# Fitting a minibinder to a charged cupredoxin-like surface

How can a small protein grip a surface where acidic and basic side chains lie beside nonpolar ones? Charged groups give up water reluctantly, while nonpolar groups benefit from being covered. This site on a bacterial EfeO-type cupredoxin-like domain-containing protein presents both kinds. All structures and binding effects here are predicted by computer, and none has been measured.

The target sequence: MFKLLVPLLFIALQAHAADNEIQLVIRDHRFSPAEVRVPAGQKIKLQIHNQDATPEEFESHELNREKVIPGGAKATIYIGPLKAGRYPFFGEFNEKTARGVVIAE

The starting binder, a helical protein of 94 residues: SLKALVREYLRKAVERTNGRYEGLLRRHFQAILEQVDDDDDEEDPANSVENRVESVYLAVLAFFQLYPDASPAAVEAFLDKKFAGFERFLRARQ

Modelled complex:
């Protein structure tokens, strides 16, 4: 009984782990996607690729995160576990266009 | 050590700007030195003081890459903002 339940649980966790990895792209001074939906209560891996030649930043006061990504570079940022809610983020060097929000639900 | 790393970042930032903003850079990085402890333990990488200090340093470098002729007032405003963010980070960890 216990052994059968453990394999099924691990299969379900692998499916939810795929939902916990998010790709973000910076191009033309914009984040894509601008709305990032993640499961609440789980650690999330954000993989950010800055496709612009100039440096940019992922900054969020609500997430308490700040990471500069040089032009052409990639960065990984871990966030959460988050309670349900909205967590705005932006790029300091292009705040008018480089904006987004993490939505935990 | 974390303090040695902060001192190294200060030296590199001053070198990168050819000494033009040394007083402003020194004042702000010195404030970090006064707030951090070499015995600060490593926590979750997302909450690492070392990683956040690196992010502040990289933001300083990016600012000068983008605005190499920034006025002293613009440099001071940028530094005040980034280091206030660092202080908020430290308070949020507590």
């Amino acid at each position: 009984m216990f052994k059968l339940l453990v394999p099924l649980l691990f299969i379900a966790l692998q499916a939810h782990a795929a939902d916990n990895e998010i790709q973000l792209v910076i191009r033309d001074h914009r984040f894509s996607p601008a709305e990032v939906r993640v499961p609440a209560g789980q650690k999330i891996k954000l993989q950010i690729h800055n496709q612009d030649a100039t440096p940019e930043e992922f900054e969020s006061h609500e997430l308490n995160r700040e990471k500069v990504i040089p032009g052409g570079a990639k960065a990984t940022i871990y966030i959460g576990p988050l309670k349900a809610g909205r967590y705005p983020f932006f790029g300091e060097f292009n705040e008018k266009t480089a904006r987004g929000v993490v939505i935990a639900e | 050590s974390l303090k040695a790393l902060v001192r190294e970042y200060l030296r590199k930032a001053v070198e990168r700007t050819n000494g033009r903003y040394e007083g402003l850079l020194r004042r702000h990085f010195q404030a970090i030195l006064e707030q951090v402890d070499d015995d600060d333990d490593e926590e979750d990488p997302a909450n690492s003081v070392e990683n956040r200090v690196e992010s502040v340093y990289l933001a300083v470098l990016a600012f000068f890459q983008l605005y190499p002729d920034a006025s002293p007032a613009a440099v001071e405003a940028f530094l005040d903002k980034k280091f206030a963010g660092f202080e908020r980070f430290l308070r949020a960890r507590q």

Each step makes one or more swaps in the baseline, the best design so far. Target residues are always identified as such, and all others belong to the binder.

## 1. What does A46F+A59V+Q65M+A92Q do?

Loop residue Ala46 rests against target Arg65, and Gln65 in helix 3 against target Pro55. Ala59 in helix 3 grazes target Glu57, Val68 and Phe93, while Ala92 in helix 4 grazes target Asn64.

The variant comes out behind in the prediction, with no reliable placement on the target. Enlarging three alanines may crowd the interface.

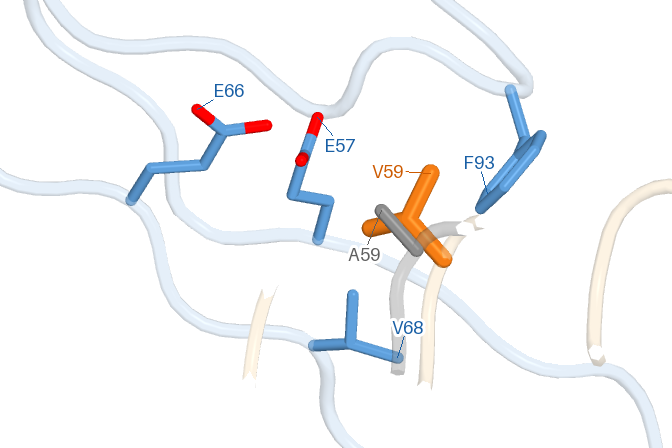
A59V near target Glu57, Glu66, Val68 and Phe93, with the old side chain gray, the new one orange and target residues blue. The close-ups each come from a single predicted structure, whose polar contacts are dashed; the text goes by what most predictions agree on, which may be fewer bonds.

## 2. How does N47G+L58Q+D69N+F83P fare?

Loop residue Asn47 brushes target Arg65, and Leu58 in helix 3 lies against target Val68. Asp69 in a loop and Phe83 in helix 4 lack steady target contacts.

Binding is far less likely, by the model, and no dependable pose emerges. Proline may disrupt helix 4, though its effect is not isolated.

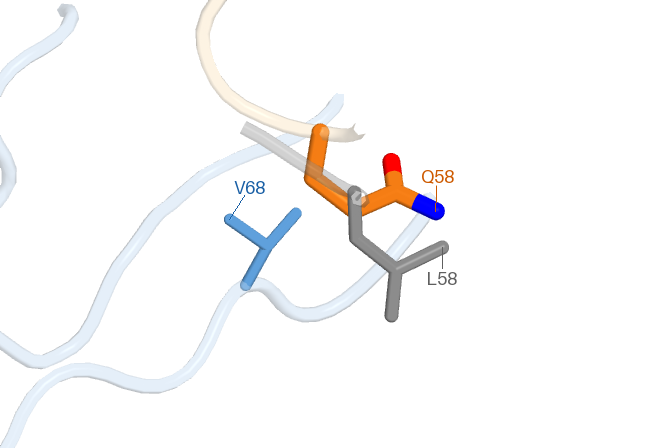
L58Q beside target Val68, with the variant laid onto the baseline's pose.

## 3. What follows from D44G+L58M+F63P+F89V?

Loop residue Asp44 forms a salt bridge with target Lys43, and Leu58 meets target Val68. Phe63 in helix 3 and Phe89 in helix 4 just reach target Phe93 and Asn64, respectively.

This design falls far behind in the prediction, and its position is uncertain. A proline inside helix 3 is a plausible cause, as is removing the aspartate's charge.

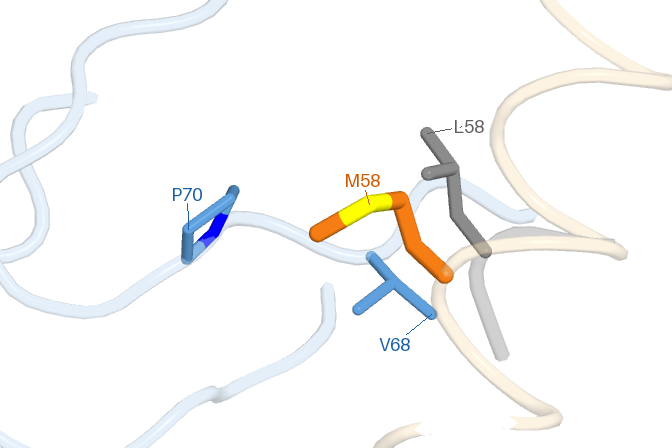
L58M beside target Val68 and Pro70.

## 4. What happens with A59F+A62G+Q65F+F78K?

Ala62 in helix 3 sits against target Pro55 and Phe93, and Gln65 shares that proline. Ala59 skims target Glu57, Val68 and Phe93, while Phe78 in helix 4 skims target Glu92 and Phe93.

The model finds binding far less likely and cannot settle on an arrangement. Added bulk, a flexible glycine and a new charge may together spoil the fit around the nonpolar patch.

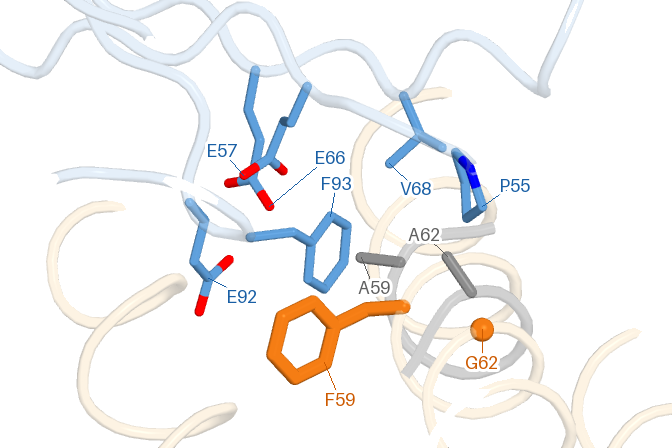
A62G and A59F, laid onto the baseline's pose, near target Pro55, Glu57, Val68 and Phe93.

## 5. What does L33Y change?

Leu33 lies in helix 2 and has no regular contact with the target.

The swap comes out ahead in the prediction and joins the baseline. Tyr33 has no steady target contact either, but Ser55 gains a hydrogen bond to the backbone of target Val68. The effect may be indirect, through how the helices settle together.

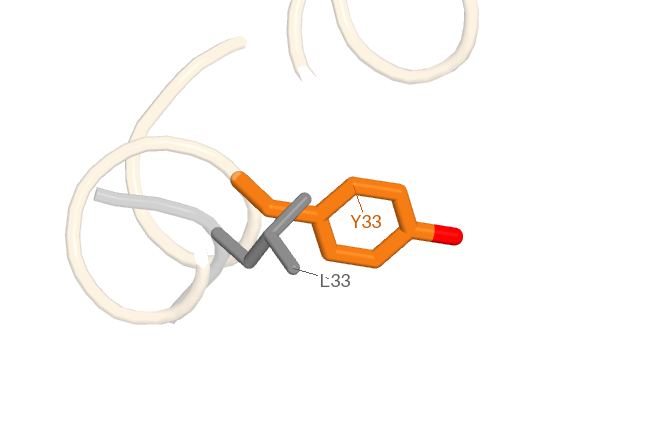
L33Y, with no target residue close enough to draw.

## 6. How does R52N+L58Q+Q65E+G85S compare?

Arg52 in helix 3 hydrogen-bonds to the backbone of target Asn64 and lies against target Glu66, forming a salt bridge. Leu58 touches target Val68, Gln65 touches target Pro55, and Gly85 in helix 4 has no steady partner.

By the model, this variant is more likely to bind, so all four swaps carry forward. Ser85 hydrogen-bonds to target Glu66, while Gln58 and Glu65 keep their predecessors' contacts. Asn52 only grazes target Glu66, and Glu54 loses a salt bridge to target Lys67. The serine's bond, or a helix steadied by replacing glycine, may outweigh those losses.

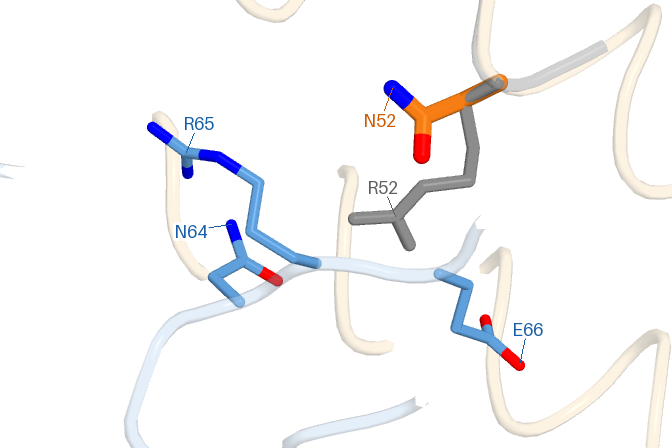
R52N near target Asn64, Arg65 and Glu66.

## 7. What comes of F89H+R93Y?

In helix 4, Phe89 leans on target Asn64, which Arg93 only brushes.

The pair lands behind the baseline in the prediction. His89 adds a hydrogen bond to target Asn64, Tyr93 has no lasting contact, and Asp44 pairs with target Arg65. Ser55 loses its bond to the backbone of target Val68, suggesting a shift that costs more than the new bonds return.

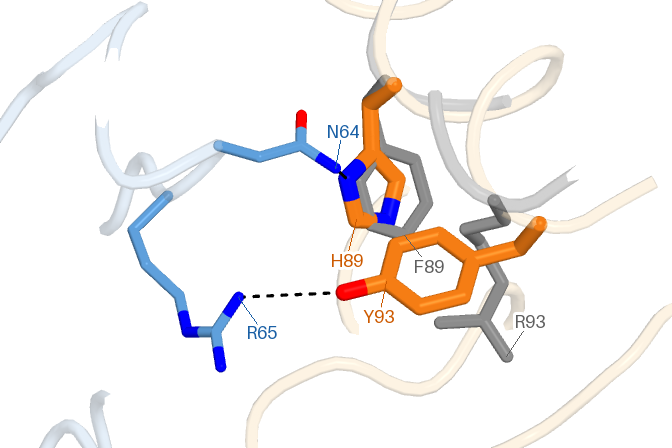
F89H and R93Y near target Asn64 and Arg65.

## 8. Where does A62F+F89S lead?

Ala62 fits against target Pro55 and Phe93, and Phe89 against target Asn64.

The prediction puts this variant far behind. Phe62 reaches additionally to target Val68 and Pro70, Ser89 hydrogen-bonds to target Asn64, and Asp44 picks up target Lys43 and Tyr78. However, Glu65 leaves target Pro55, and Asn47 loses its bond to the backbone of target Asn64. The large ring may wedge the surfaces apart, though losing Phe89 could also matter.

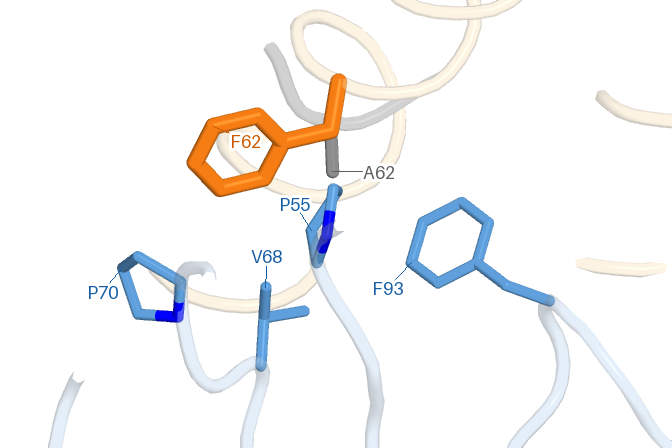
A62F among target Pro55, Val68, Pro70 and Phe93.

## 9. What is the effect of S1G+L10S+N47L+N52R?

Neither Ser1 at the chain's start nor Leu10 in helix 1 engages the target. Asn47 bonds to the backbone of target Asn64 and touches target Arg65, while Asn52 grazes target Glu66.

This combination is more likely to bind, by the model, and becomes the baseline. The restored Arg52 bonds to the backbone of target Asn64 and lies along target Glu66. Gly1, Ser10 and Leu47 make no steady target contacts, and Ser55 loses its bond to target Val68. Arginine's reach may help here, but no swap can be credited alone.

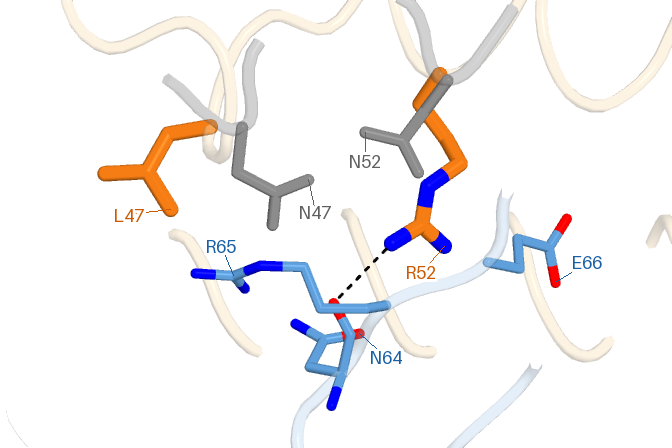
N52R and N47L near target Asn64, Arg65 and Glu66.

## 10. What does D80R+E87Q do?

Asp80 and Glu87, both in helix 4, have no steady partners on the target.

The pair moves ahead in the prediction and is kept. Arg80 and Gln87 also lack partners, so contacts do not explain the result. Reducing the binder's negative charge might suit this glutamate-rich site.

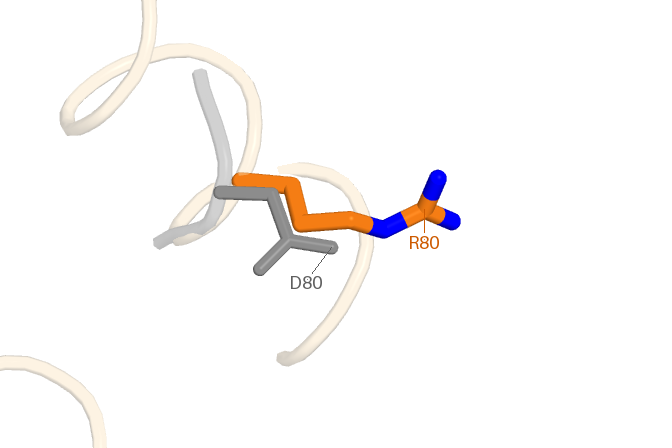
D80R, with no target residue near enough to show.

## 11. How does R52D+E65V+L66I+F78W fare?

Arg52 engages target Asn64 and Glu66, and Glu65 meets target Pro55. Leu66 in helix 3 covers target Thr54, Pro55 and Phe93, while Phe78 rests on target Glu92 and Phe93.

By the model, binding is far less likely. Asp52 loses contact, Val65 retains target Pro55, Ile66 misses target Thr54, and Trp78 hydrogen-bonds to target Glu92. Although Asp44, Ala46 and Ser55 gain contacts, Phe63 leaves target Phe93, and Lys81 loses salt bridges to target Glu92 and Glu95. Charge reversal and altered packing may together displace the binder.

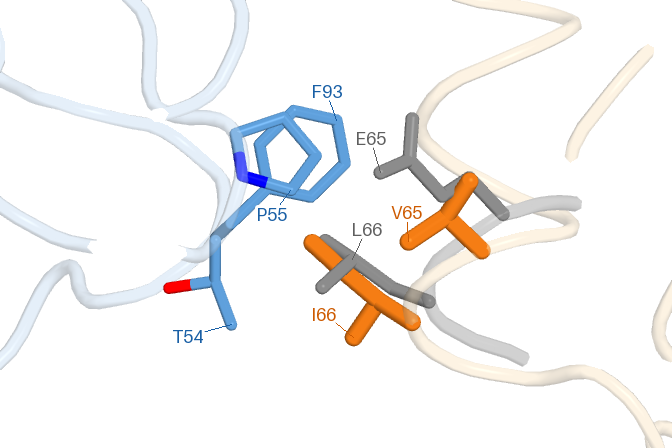
L66I and E65V near target Thr54, Pro55 and Phe93.

## 12. What happens with E65W+L66V?

Glu65 touches target Pro55, and Leu66 spans target Thr54, Pro55 and Phe93.

The design comes out behind in the prediction. Trp65 covers target Thr54 and Pro55, but Val66 keeps only the proline. Valine is shorter than leucine and less suited to helices, so lost contact with target Phe93 or a weaker helix could be responsible.

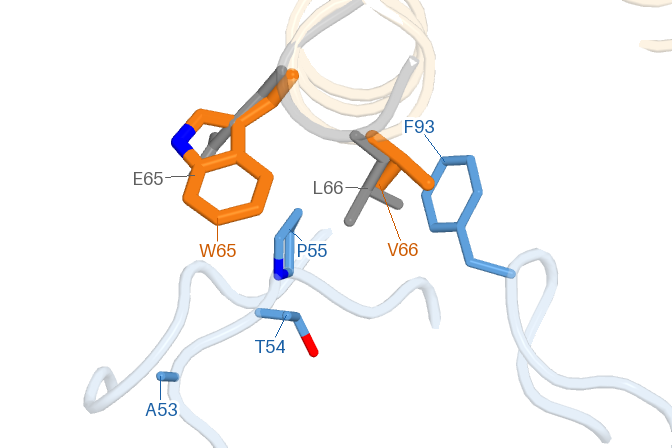
L66V and E65W beside target Ala53, Thr54, Pro55 and Phe93.

## 13. What does A59Y change?

Ala59 makes only glancing contact with target Glu57, Val68 and Phe93.

With tyrosine there, the model rates binding less likely. Tyr59 lies against target Glu66 instead. This single swap suggests that the space around the alanine does not readily hold a large ring.

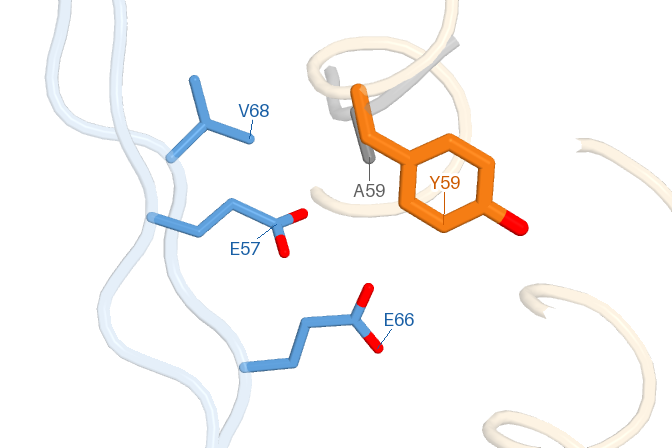
A59Y near target Glu57, Glu66 and Val68.

## 14. What follows from A46K+V56K+A59T+S85R?

Ala46 touches target Arg65, and Ala59 skims target Glu57, Val68 and Phe93. Val56 in helix 3 brushes target Glu66, to which Ser85 hydrogen-bonds.

The variant trails far behind in the prediction. Lys56 forms a salt bridge with target Glu66, Thr59 bonds to target Glu57, and Arg85 engages target Glu59 and His61. Yet Lys46 puts positive charge beside target Arg65, while Arg52 and Phe78 lose packing against target Glu66 and Glu92, respectively. Repulsion and crowding may outweigh the added bonds.

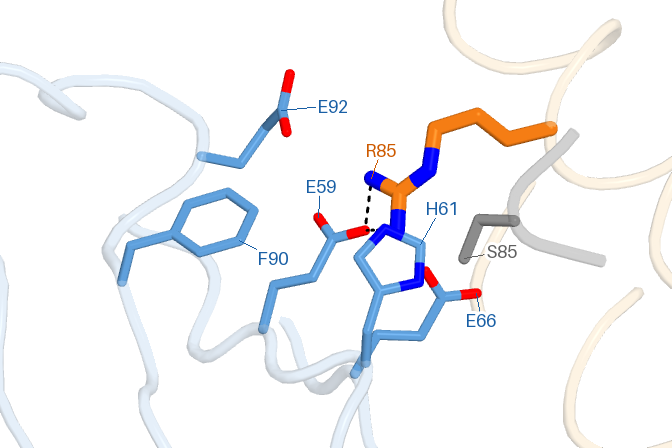
S85R among target Glu59, His61, Glu66, Phe90 and Glu92.

## 15. How does E65Q compare?

Glu65 rests on target Pro55, and this swap restores the starting residue.

The two designs are about level in the prediction, so Glu65 stays. Gln65 makes the same contact, suggesting that charge matters little here.

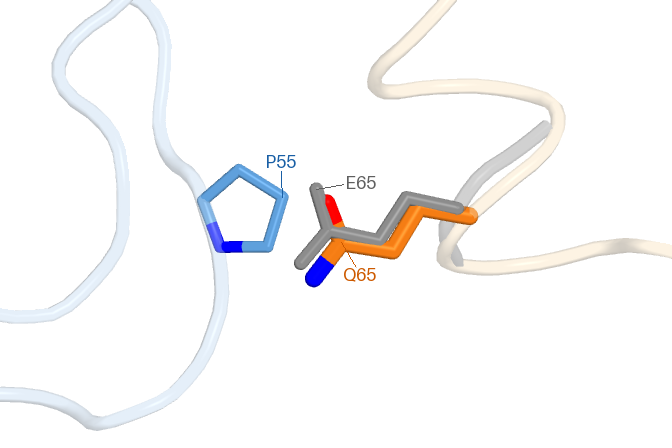
E65Q beside target Pro55.

## 16. What comes of D69N?

Asp69 occupies a loop and has no steady target contact.

Binding is about as likely as before, by the model, and the baseline stands. Asn69 also finds no partner, which may explain why removing this charge changes little.

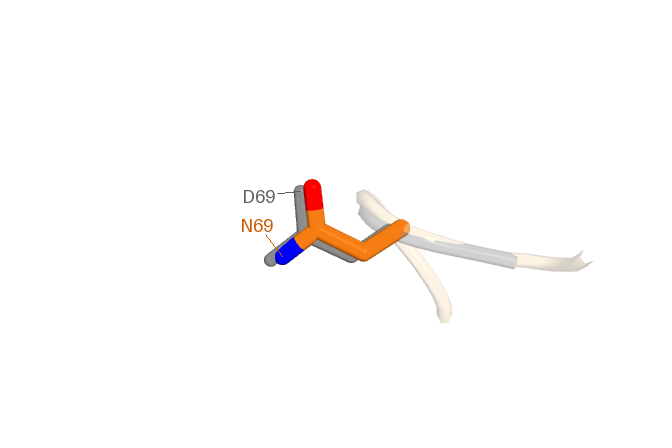
D69N, with no target residue within drawing range.

## 17. Where does A46L+E65N+K82T+R88M lead?

Ala46 meets target Arg65, and Glu65 meets target Pro55. In helix 4, Lys82 forms salt bridges with target Glu57, Glu59, Glu66 and Glu92, while Arg88 lies against target His61.

This design comes out far behind in the prediction, with no trustworthy placement. Removing lysine from the acidic cluster is the likeliest cause, although the other swaps may contribute.

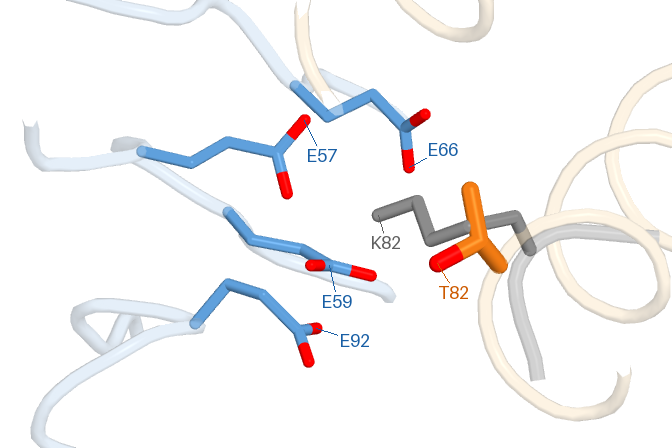
K82T, laid onto the baseline's pose, among target Glu57, Glu59, Glu66 and Glu92.

## The resulting design

The best design is the baseline from step 10, which carries S1G+L10S+L33Y+N47L+L58Q+Q65E+D80R+G85S+E87Q. It comes out far ahead of the start in the prediction, and its interface is modelled with confidence.

Its sequence: GLKALVREYSRKAVERTNGRYEGLLRRHFQAIYEQVDDDDDEEDPALSVENRVESVYQAVLAFFELYPDASPAAVEAFLRKKFASFQRFLRARQ

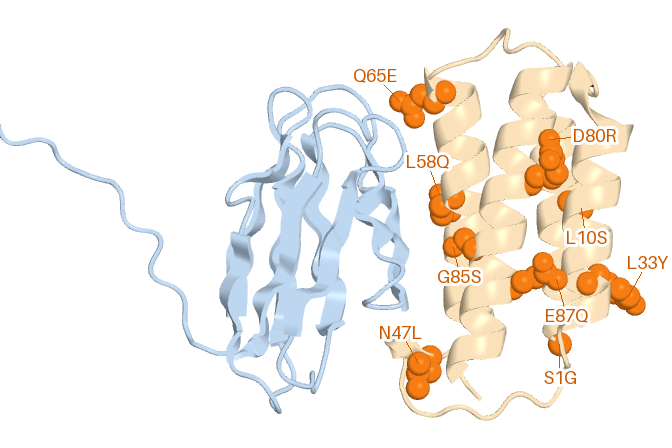
The final complex, with the target pale blue, the binder pale orange and side chains that differ from the start as orange spheres.

## What this target wants

The predictions favor positive charge on helix 4 facing the acidic cluster. Lys82 sits among target Glu57, Glu59, Glu66 and Glu92, and Lys81 pairs with target Glu92 and Glu95. Nearby, the small, polar Ser85 bonds to target Glu66, and Arg88 rests on target His61.

Around target Pro55, Val68 and Phe93, they favor a close nonpolar fit, with small alanines at binder positions 59 and 62, leucine at 66, and phenylalanines at 63 and 78. Arg52 and Ser55 add hydrogen bonds to the target's backbone, although asparagine at 52 also appears in an improved design. Binder position 58 accommodates leucine or glutamine, and 65 takes glutamate or glutamine. Changes away from the interface, such as L33Y and D80R+E87Q, can also improve predicted binding.

The predictions disfavor designs with prolines inside the contacting helices, bulky rings at binder positions 59 or 62, branched replacements for Leu66, lysine beside target Arg65, or the loss of Lys82. Most of these cautions are inferred from combined swaps. Extra contacts do not by themselves put a design ahead, so weigh each new bond against the contacts it displaces.